Client: How does a small helical binder hold a surface where charged and polar groups sit among exposed leucines? The target is a KTSC domain-containing protein from Alteribacter, possibly just one domain of it.

Target sequence: MEMEFVQINDQQVKSLAYDDMNQQLHVRYQNGEYLVYYGVKKADYVALQGTADTAGFIDSKIALDYRSERMN

Starting minibinder, 86 residues: NPPLTPRERRDAELRELYRELFARLAALRARVERRAAAAGGPSPADARLLAAIDELQGNMRVGVMNPSDESFERNRARLDELEREA

Predicted starting complex, target first:
């Protein structure tokens, strides 16, 4: 199943994709950075989709709870 | 699960300390944005501050991935500078 990136209206985040099978959150930033957060629970992804501040939610919740890697 | 090594424990501690830095950075951004909105848009100085805040947020995001005392202190010091300039 192909992972689909959803475009985000945010100053810092360009798009998100959630790989449900592997529990990986993919984040592409406006500055060109591409990060993957591992083991991200579906409930946290759902909460992220509902936030008014996507970059803030990632930095203040996701990044603190989950390991990550810069892909580029 | 095996217990955390000293390095892994310090990494977790630093990630928790980053919680405060991100909160401070968000508060700083909000203050500058409110000031800019009240003035009908950012002044050149506020525009530069907002760009520096964006840059610091990116540096902190990377710093939290592989935390170290050195990179944490560098980011904290930069935040202190921006708070003073605002």
């Amino acid at each position: 199943m192909e992972m689909e990136f959803v475009q985000i209206n945010d100053q810092q985040v360009k798009s998100l994709a959630y790989d449900d099978m592997n529990q990986q959150l993919h984040v592409r930033y406006q500055n060109g950075e591409y990060l993957v957060y591992y083991g991200v629970k579906k409930a946290d992804y759902v909460a992220l989709q509902g936030t008014a501040d996507t970059a803030g939610f990632i930095d203040s919740k996701i990044a603190l709870d989950y390991r990550s890697e810069r892909m580029n | 699960n095996p217990p955390l090594t000293p390095r892994e424990r310090r990494d977790a501690e630093l990630r928790e300390l980053y919680r405060e830095l991100f909160a401070r950075l968000a508060a700083l951004r909000a203050r500058v944005e409110r000031r800019a909105a009240a003035a009908g848009g950012p002044s050149p100085a506020d525009a530069r501050l907002l760009a520096a805040i964006d840059e610091l947020q990116g540096n902190m995001r990377v710093g939290v991935m592989n935390p170290s005392d050195e990179s944490f202190e560098r980011n904290r010091a930069r935040l202190d500078e921006l708070e003073r300039e605002a």

Consultant: It has to cover the nonpolar patches while giving partners to the polar groups it takes out of water. Every structure and binding effect here is a computed prediction, not a measurement. At the start, the binder's first helix rests Arg19 against target Leu64 and Phe22 against target Asp59. Its second helix contributes Gln57, Arg61 and Met65. I call the best design so far the template, and each variant is built on it and compared with it.

Client: Binder Met65 lies against target Leu35, Glu69 and Arg70. Is the Met65Arg variant predicted to improve on the template?

Consultant: No, it is a large step backward, and Met65 stays. No reliable bound arrangement emerges. A positive charge near target Arg70 may be a cost in this design, but there are no contacts to confirm that.

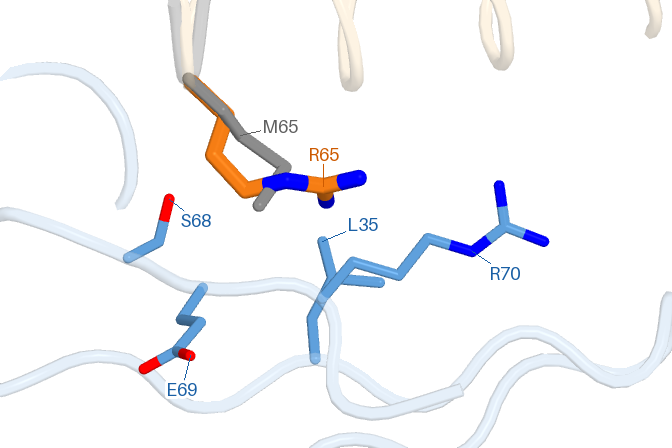
Met65Arg overlaid on the template's pose, with the old side chain gray, the new one orange, and target Leu35, Ser68, Glu69 and Arg70 blue. Dashes in these pictures mark polar contacts in a single prediction; a bond that most other predictions lack is treated as absent in the text.

Client: Binder Arg19 touches target Leu64. Binder Arg61 hydrogen-bonds to target Gln12 and Tyr29, leans on Tyr29 and Leu35, and forms a salt bridge with Asp59. Rate Arg19Tyr + Arg61Met.

Consultant: Very harmful, most likely. The model cannot place the binder with confidence. Methionine can supply neither the hydrogen bonds nor the charge of Arg61, a plausible cause, although the two swaps are not separated.

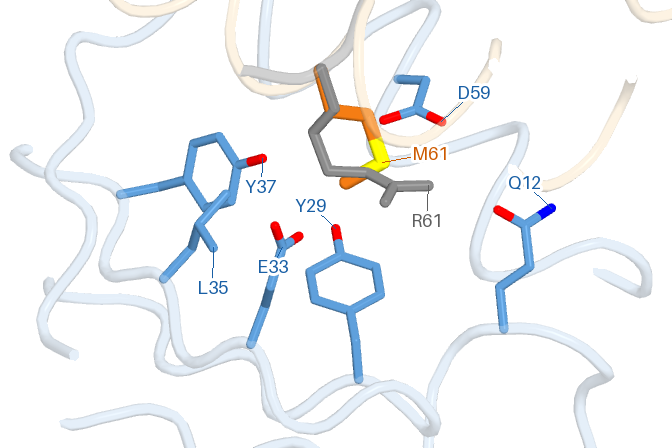
Arg61Met overlaid on the template's pose, near target Gln12, Tyr29, Leu35 and Asp59.

Client: Binder Gln57 hydrogen-bonds to target Gln12 and Asp59. After Gln57Arg, how well is the binder expected to bind?

Consultant: Probably less well than before, and its position becomes uncertain. Glutamine's amide both donates and accepts hydrogen bonds, whereas arginine's longer side chain only donates, so it may fit these partners poorly.

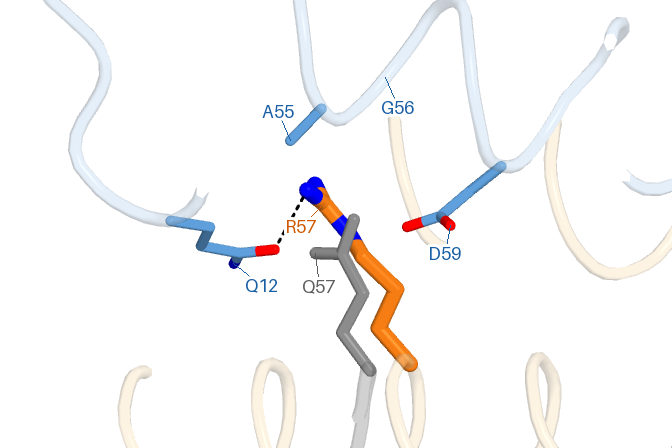
Gln57Arg with target Gln12, Ala55, Gly56 and Asp59.

Client: Back at binder Met65, beside target Leu35, Glu69 and Arg70, how does Met65Glu affect the favourability of binding?

Consultant: It is predicted to fall sharply, leaving no dependable complex. A carboxylate is presumably a poor cover for target Leu35, and Glu69 may repel it.

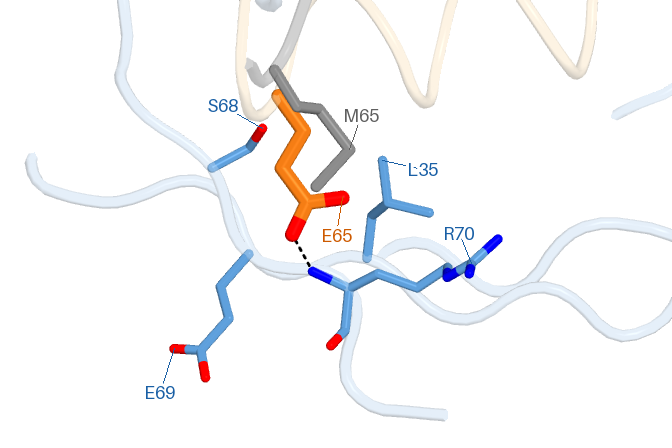
Met65Glu with target Leu35, Ser68, Glu69 and Arg70.

Client: In the binder's first helix, Arg19 meets target Leu64, while Arg29 only grazes target Gln11 and Gln12. Does Arg19Met + Arg29Leu represent an improvement?

Consultant: No, a predicted regression, with no settled placement. Both swaps remove positive charge facing an acidic target, which might matter, but I cannot assign the loss to either alone.

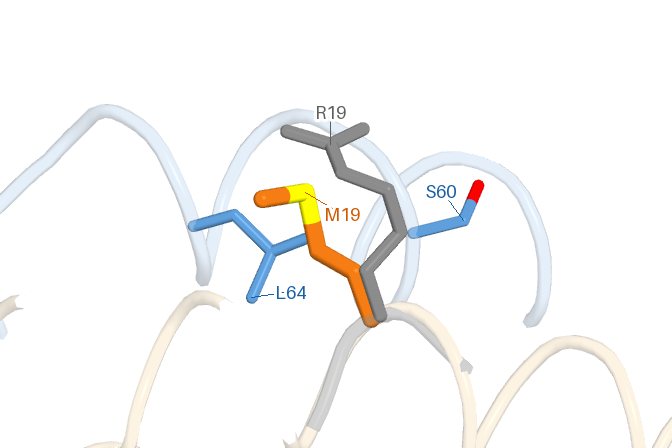
Arg19Met overlaid on the template's pose, near target Ser60 and Leu64.

Client: Binder Glu33, also in the first helix, has no lasting contact with the target. Is Glu33Asn predicted to beat the template?

Consultant: No, they are roughly equal, so the swap is not kept. Asparagine makes no lasting contact either, and the position probably lies outside the working interface.

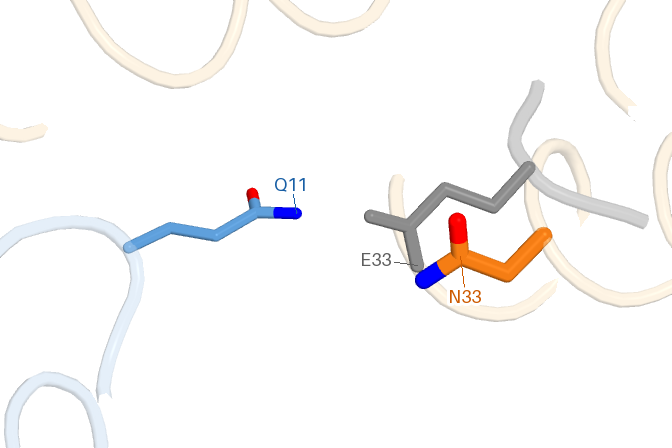
Glu33Asn with target Gln11.

Client: Binder Ala26, on the same helix, also lacks a steady partner. Rate Ala26Phe.

Consultant: Beneficial, by the prediction, and it joins the template. The ring settles against target Gly56 and Ser60, and binder Arg61 now packs against target Asp59 as well as pairing with its charge. Glycine and serine, a turn apart, leave a low stretch on the target helix that phenylalanine can apparently cover and alanine cannot reach.

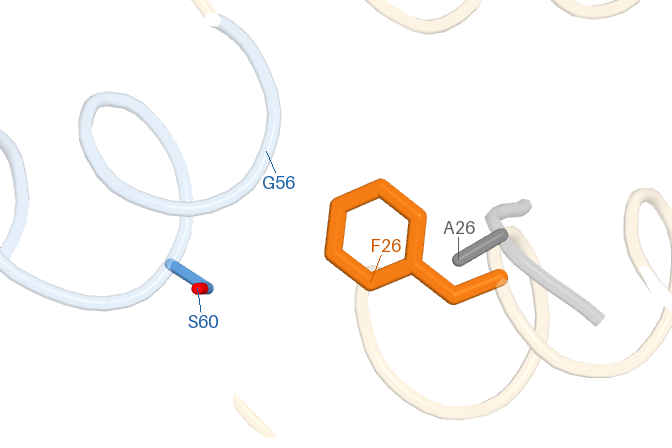
Ala26Phe with target Gly56 and Ser60.

Client: One turn away, binder Phe22 rests on target Asp59. What does Phe22Arg do to the favourability of binding?

Consultant: It drops steeply in the model, which finds no convincing complex. Arginine beside aspartate sounds attractive, but target Asp59 already pairs with binder Arg61. The swap probably sacrifices ring packing and crowds two positive charges together.

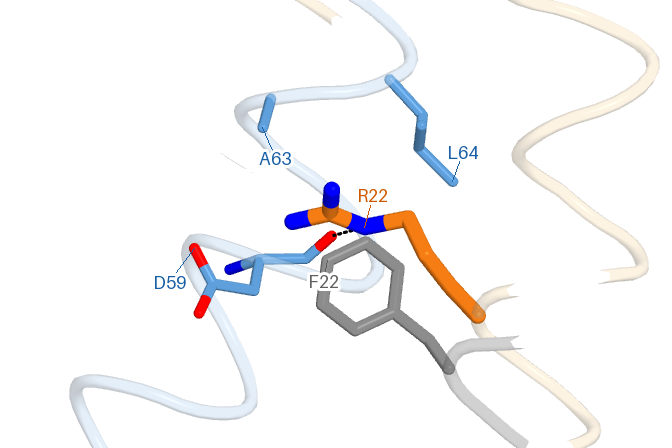
Phe22Arg with target Asp59, Ala63 and Leu64.

Client: Binder Arg19 still meets target Leu64, and binder Arg61 engages target Gln12, Tyr29, Leu35 and Asp59. Is Arg19Asp + Arg61Leu an improvement?

Consultant: No, a severe predicted regression, without a trustworthy pose. Leucine cannot replace the polar links of Arg61, and aspartate brings negative charge toward an acidic surface. Either could hurt, though losing Arg61 now features in two large setbacks.

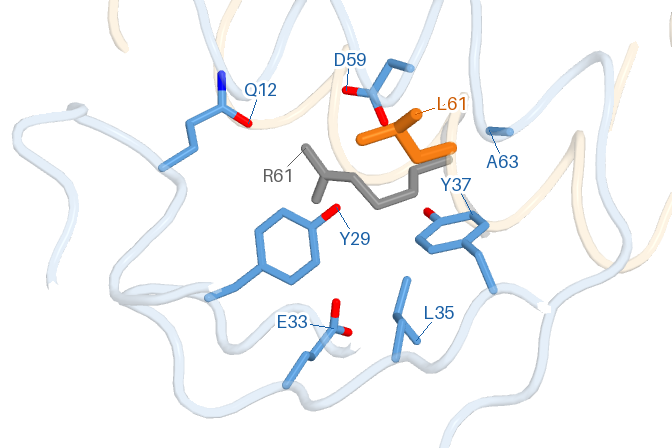
Arg61Leu overlaid on the template's pose, near target Gln12, Tyr29, Leu35 and Asp59.

Client: In the current template, binder Met65 touches target Leu35, Glu69 and Arg70. Does Met65Arg improve binding here?

Consultant: Yes, it is a predicted improvement and is carried forward. Arg65 keeps only the packing against target Leu35, so its contacts do not explain the gain. The sole difference from the earlier Met65Arg variant is binder Phe26, which may anchor the complex enough to accommodate arginine. A swap's effect can reverse with its background.

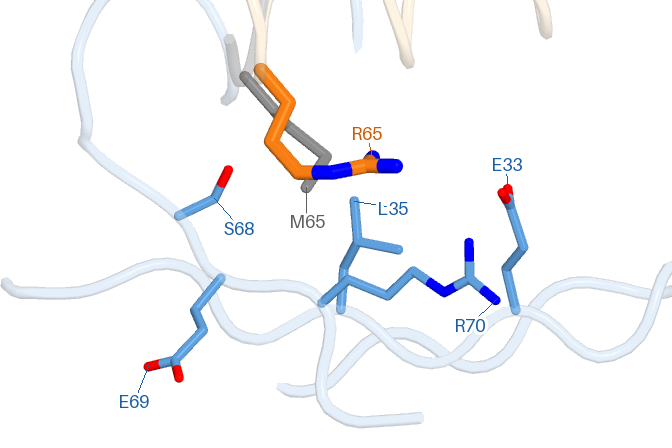
Met65Arg with target Glu33, Leu35, Glu69 and Arg70.

Client: Binder Arg29 just brushes target Gln11 and Gln12. Is Arg29Gln predicted to be better than the template?

Consultant: No, it is a long step backward, and the binder has no clear placement. Such faint contacts do not account for that. Both glutamine and the earlier leucine remove a positive charge, so attraction to nearby acidic groups, such as target Asp53, may be involved.

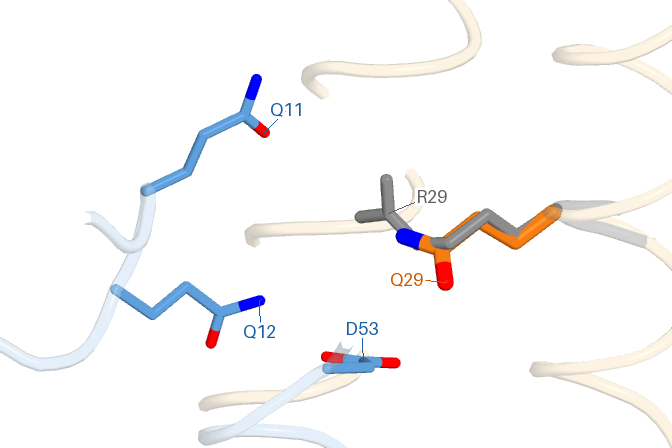
Arg29Gln overlaid on the template's pose, near target Gln11, Gln12 and Asp53.

Client: Binder Gln57 retains its hydrogen bonds to target Gln12 and Asp59. How well does this template bind after Gln57Arg?

Consultant: Probably far less well, as computed, with no reliable pose. Arginine loses in both backgrounds, which supports the idea that this spot suits the amide's size and bonding pattern.

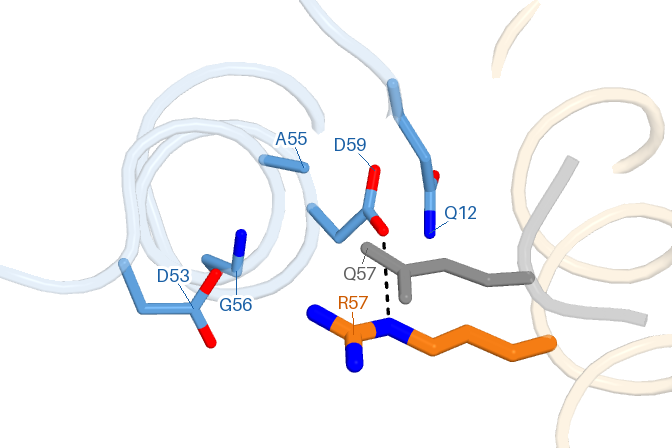
Gln57Arg with target Gln12, Asp53, Gly56 and Asp59.

Client: Binder Arg15, in the first helix, skims target Leu64, and binder Pro67, in a loop, has no steady target contact. How well does the Arg15Lys + Pro67Leu variant bind?

Consultant: Probably better than before, according to the model, and both swaps enter the template. Lys15 lies against target Leu64, while Leu67 has no regular partner on the target. Closer packing or a change in the loop could be responsible, and this variant cannot distinguish them.

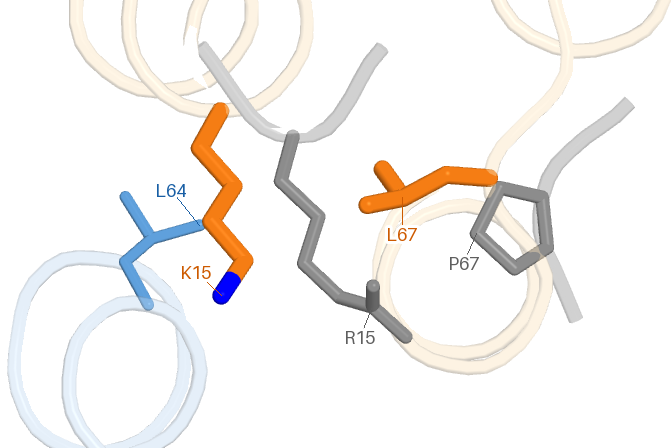
Arg15Lys + Pro67Leu with target Leu64.

Client: Binder Asp54, in the second helix, lightly touches target Gln11 and Gln12. How is the favourability of binding affected by Asp54Pro?

Consultant: It is predicted to rise, and the template takes the swap. Pro54 sits against target Gln12, and binder Arg29 gains a salt bridge to target Asp53. Removing the binder's aspartate may free Arg29 to pair across the interface. Proline usually strains a helix, so I would not generalize this choice.

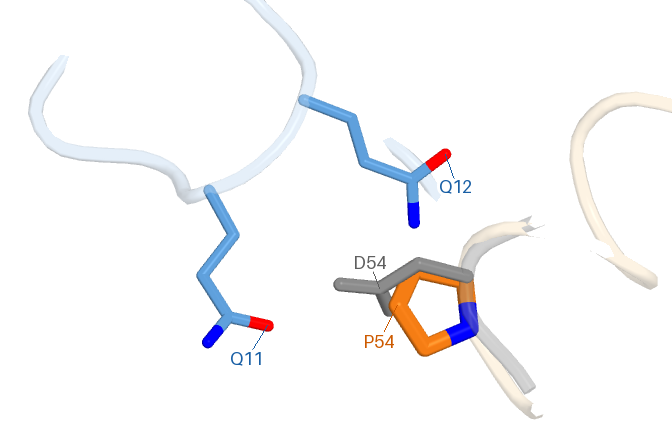
Asp54Pro with target Gln11 and Gln12.

Client: Binder Lys15 contacts target Leu64, and binder Arg65 lies on target Leu35, close to the like charge of target Arg70. Does Lys15Trp + Arg65Phe represent an improvement?

Consultant: No, a large predicted regression, with no credible bound structure. Aromatic rings beside leucines seem reasonable, but one or both may be too bulky or rigid where flexible chains fit.

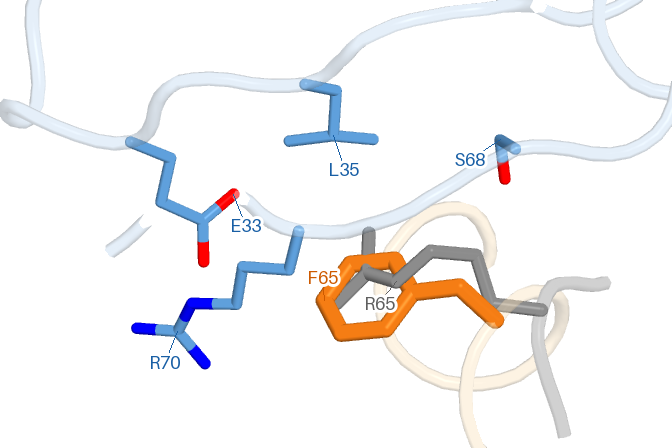
Arg65Phe with target Glu33, Leu35, Ser68 and Arg70.

Client: With binder Lys15 against target Leu64, is Lys15Arg alone predicted to improve on the template?

Consultant: No, it is roughly equal, and Lys15 remains. Arginine now rests on target Leu64 too, so either long cationic chain seems to serve. That hints that Pro67Leu contributed to the earlier paired gain, although the background has since changed.

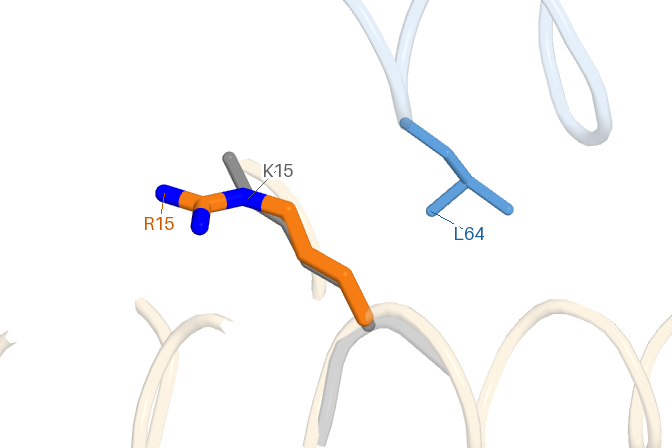
Lys15Arg with target Leu64.

Client: Binder Arg19 also leans on target Leu64. How well is the binder expected to bind after Arg19Ser?

Consultant: Probably about as well as before, and the template is unchanged. Serine hardly reaches target Leu64, so this packing appears dispensable here. That shifts suspicion toward binder positions 61 and 29 in the earlier double swaps, without clearing the different residues they put at 19.

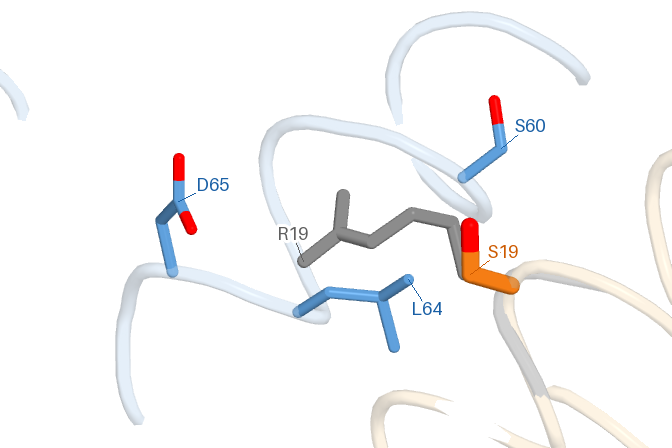
Arg19Ser with target Ser60, Leu64 and Asp65.

Client: And how well does it bind after Arg19Lys, at that same contact with target Leu64?

Consultant: About as well, the model suggests, so Arg19 stays. Lysine preserves the contact, but since serine does comparably, the position seems simply tolerant.

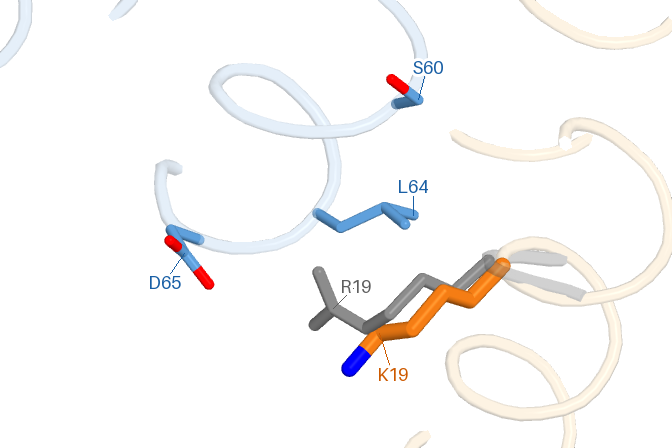
Arg19Lys with target Ser60, Leu64 and Asp65.

Client: Which design is best overall?

Consultant: The template carrying Arg15Lys + Ala26Phe + Asp54Pro + Met65Arg + Pro67Leu. It is predicted to bind far better than the start, and its interface is modelled with confidence.

Final sequence: NPPLTPRERRDAELKELYRELFARLFALRARVERRAAAAGGPSPADARLLAAIPELQGNMRVGVRNLSDESFERNRARLDELEREA

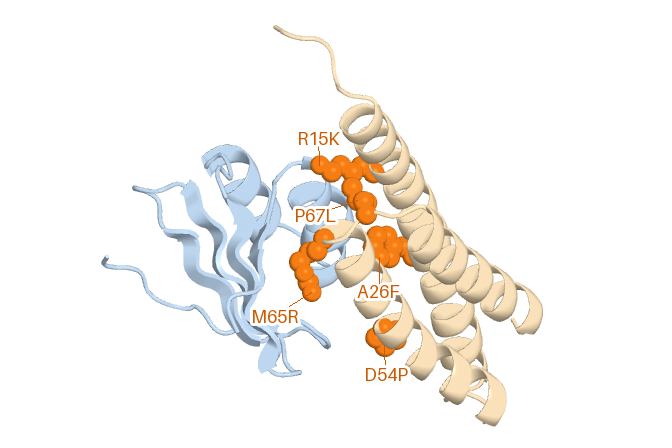
The whole final complex, with the target pale blue, the binder pale orange, and side chains that differ from the start as orange spheres.

Client: So what does this target want from a binder?

Consultant: The predictions favor aromatic packing beside a polar network. On the binder's first helix, Phe22 and Phe26 cover target Gly56, Asp59 and Ser60, while Arg29 supplies a positive partner for target Asp53. On the second, the amide of Gln57 links target Gln12 and Asp59, and Arg61 ties both to target Tyr29. Compact, uncharged Pro54 on the binder is preferred to aspartate beside target Gln12.

Around the leucines, the predictions favor flexible chains: lysine or arginine at binder position 15 over target Leu64, and arginine at 65 over target Leu35, though only in the background with Phe26. Binder Val64, never varied, adds nonpolar contact with target Ala63 and Leu64. Binder positions 19 and 33 allow some freedom.

The predictions argue against arginine at binder positions 22 or 57, glutamate at 65, and removing the charge at 29. On the less direct evidence of paired swaps, they also disfavor a nonpolar replacement for Arg61 and bulky rings at 15 and 65 together.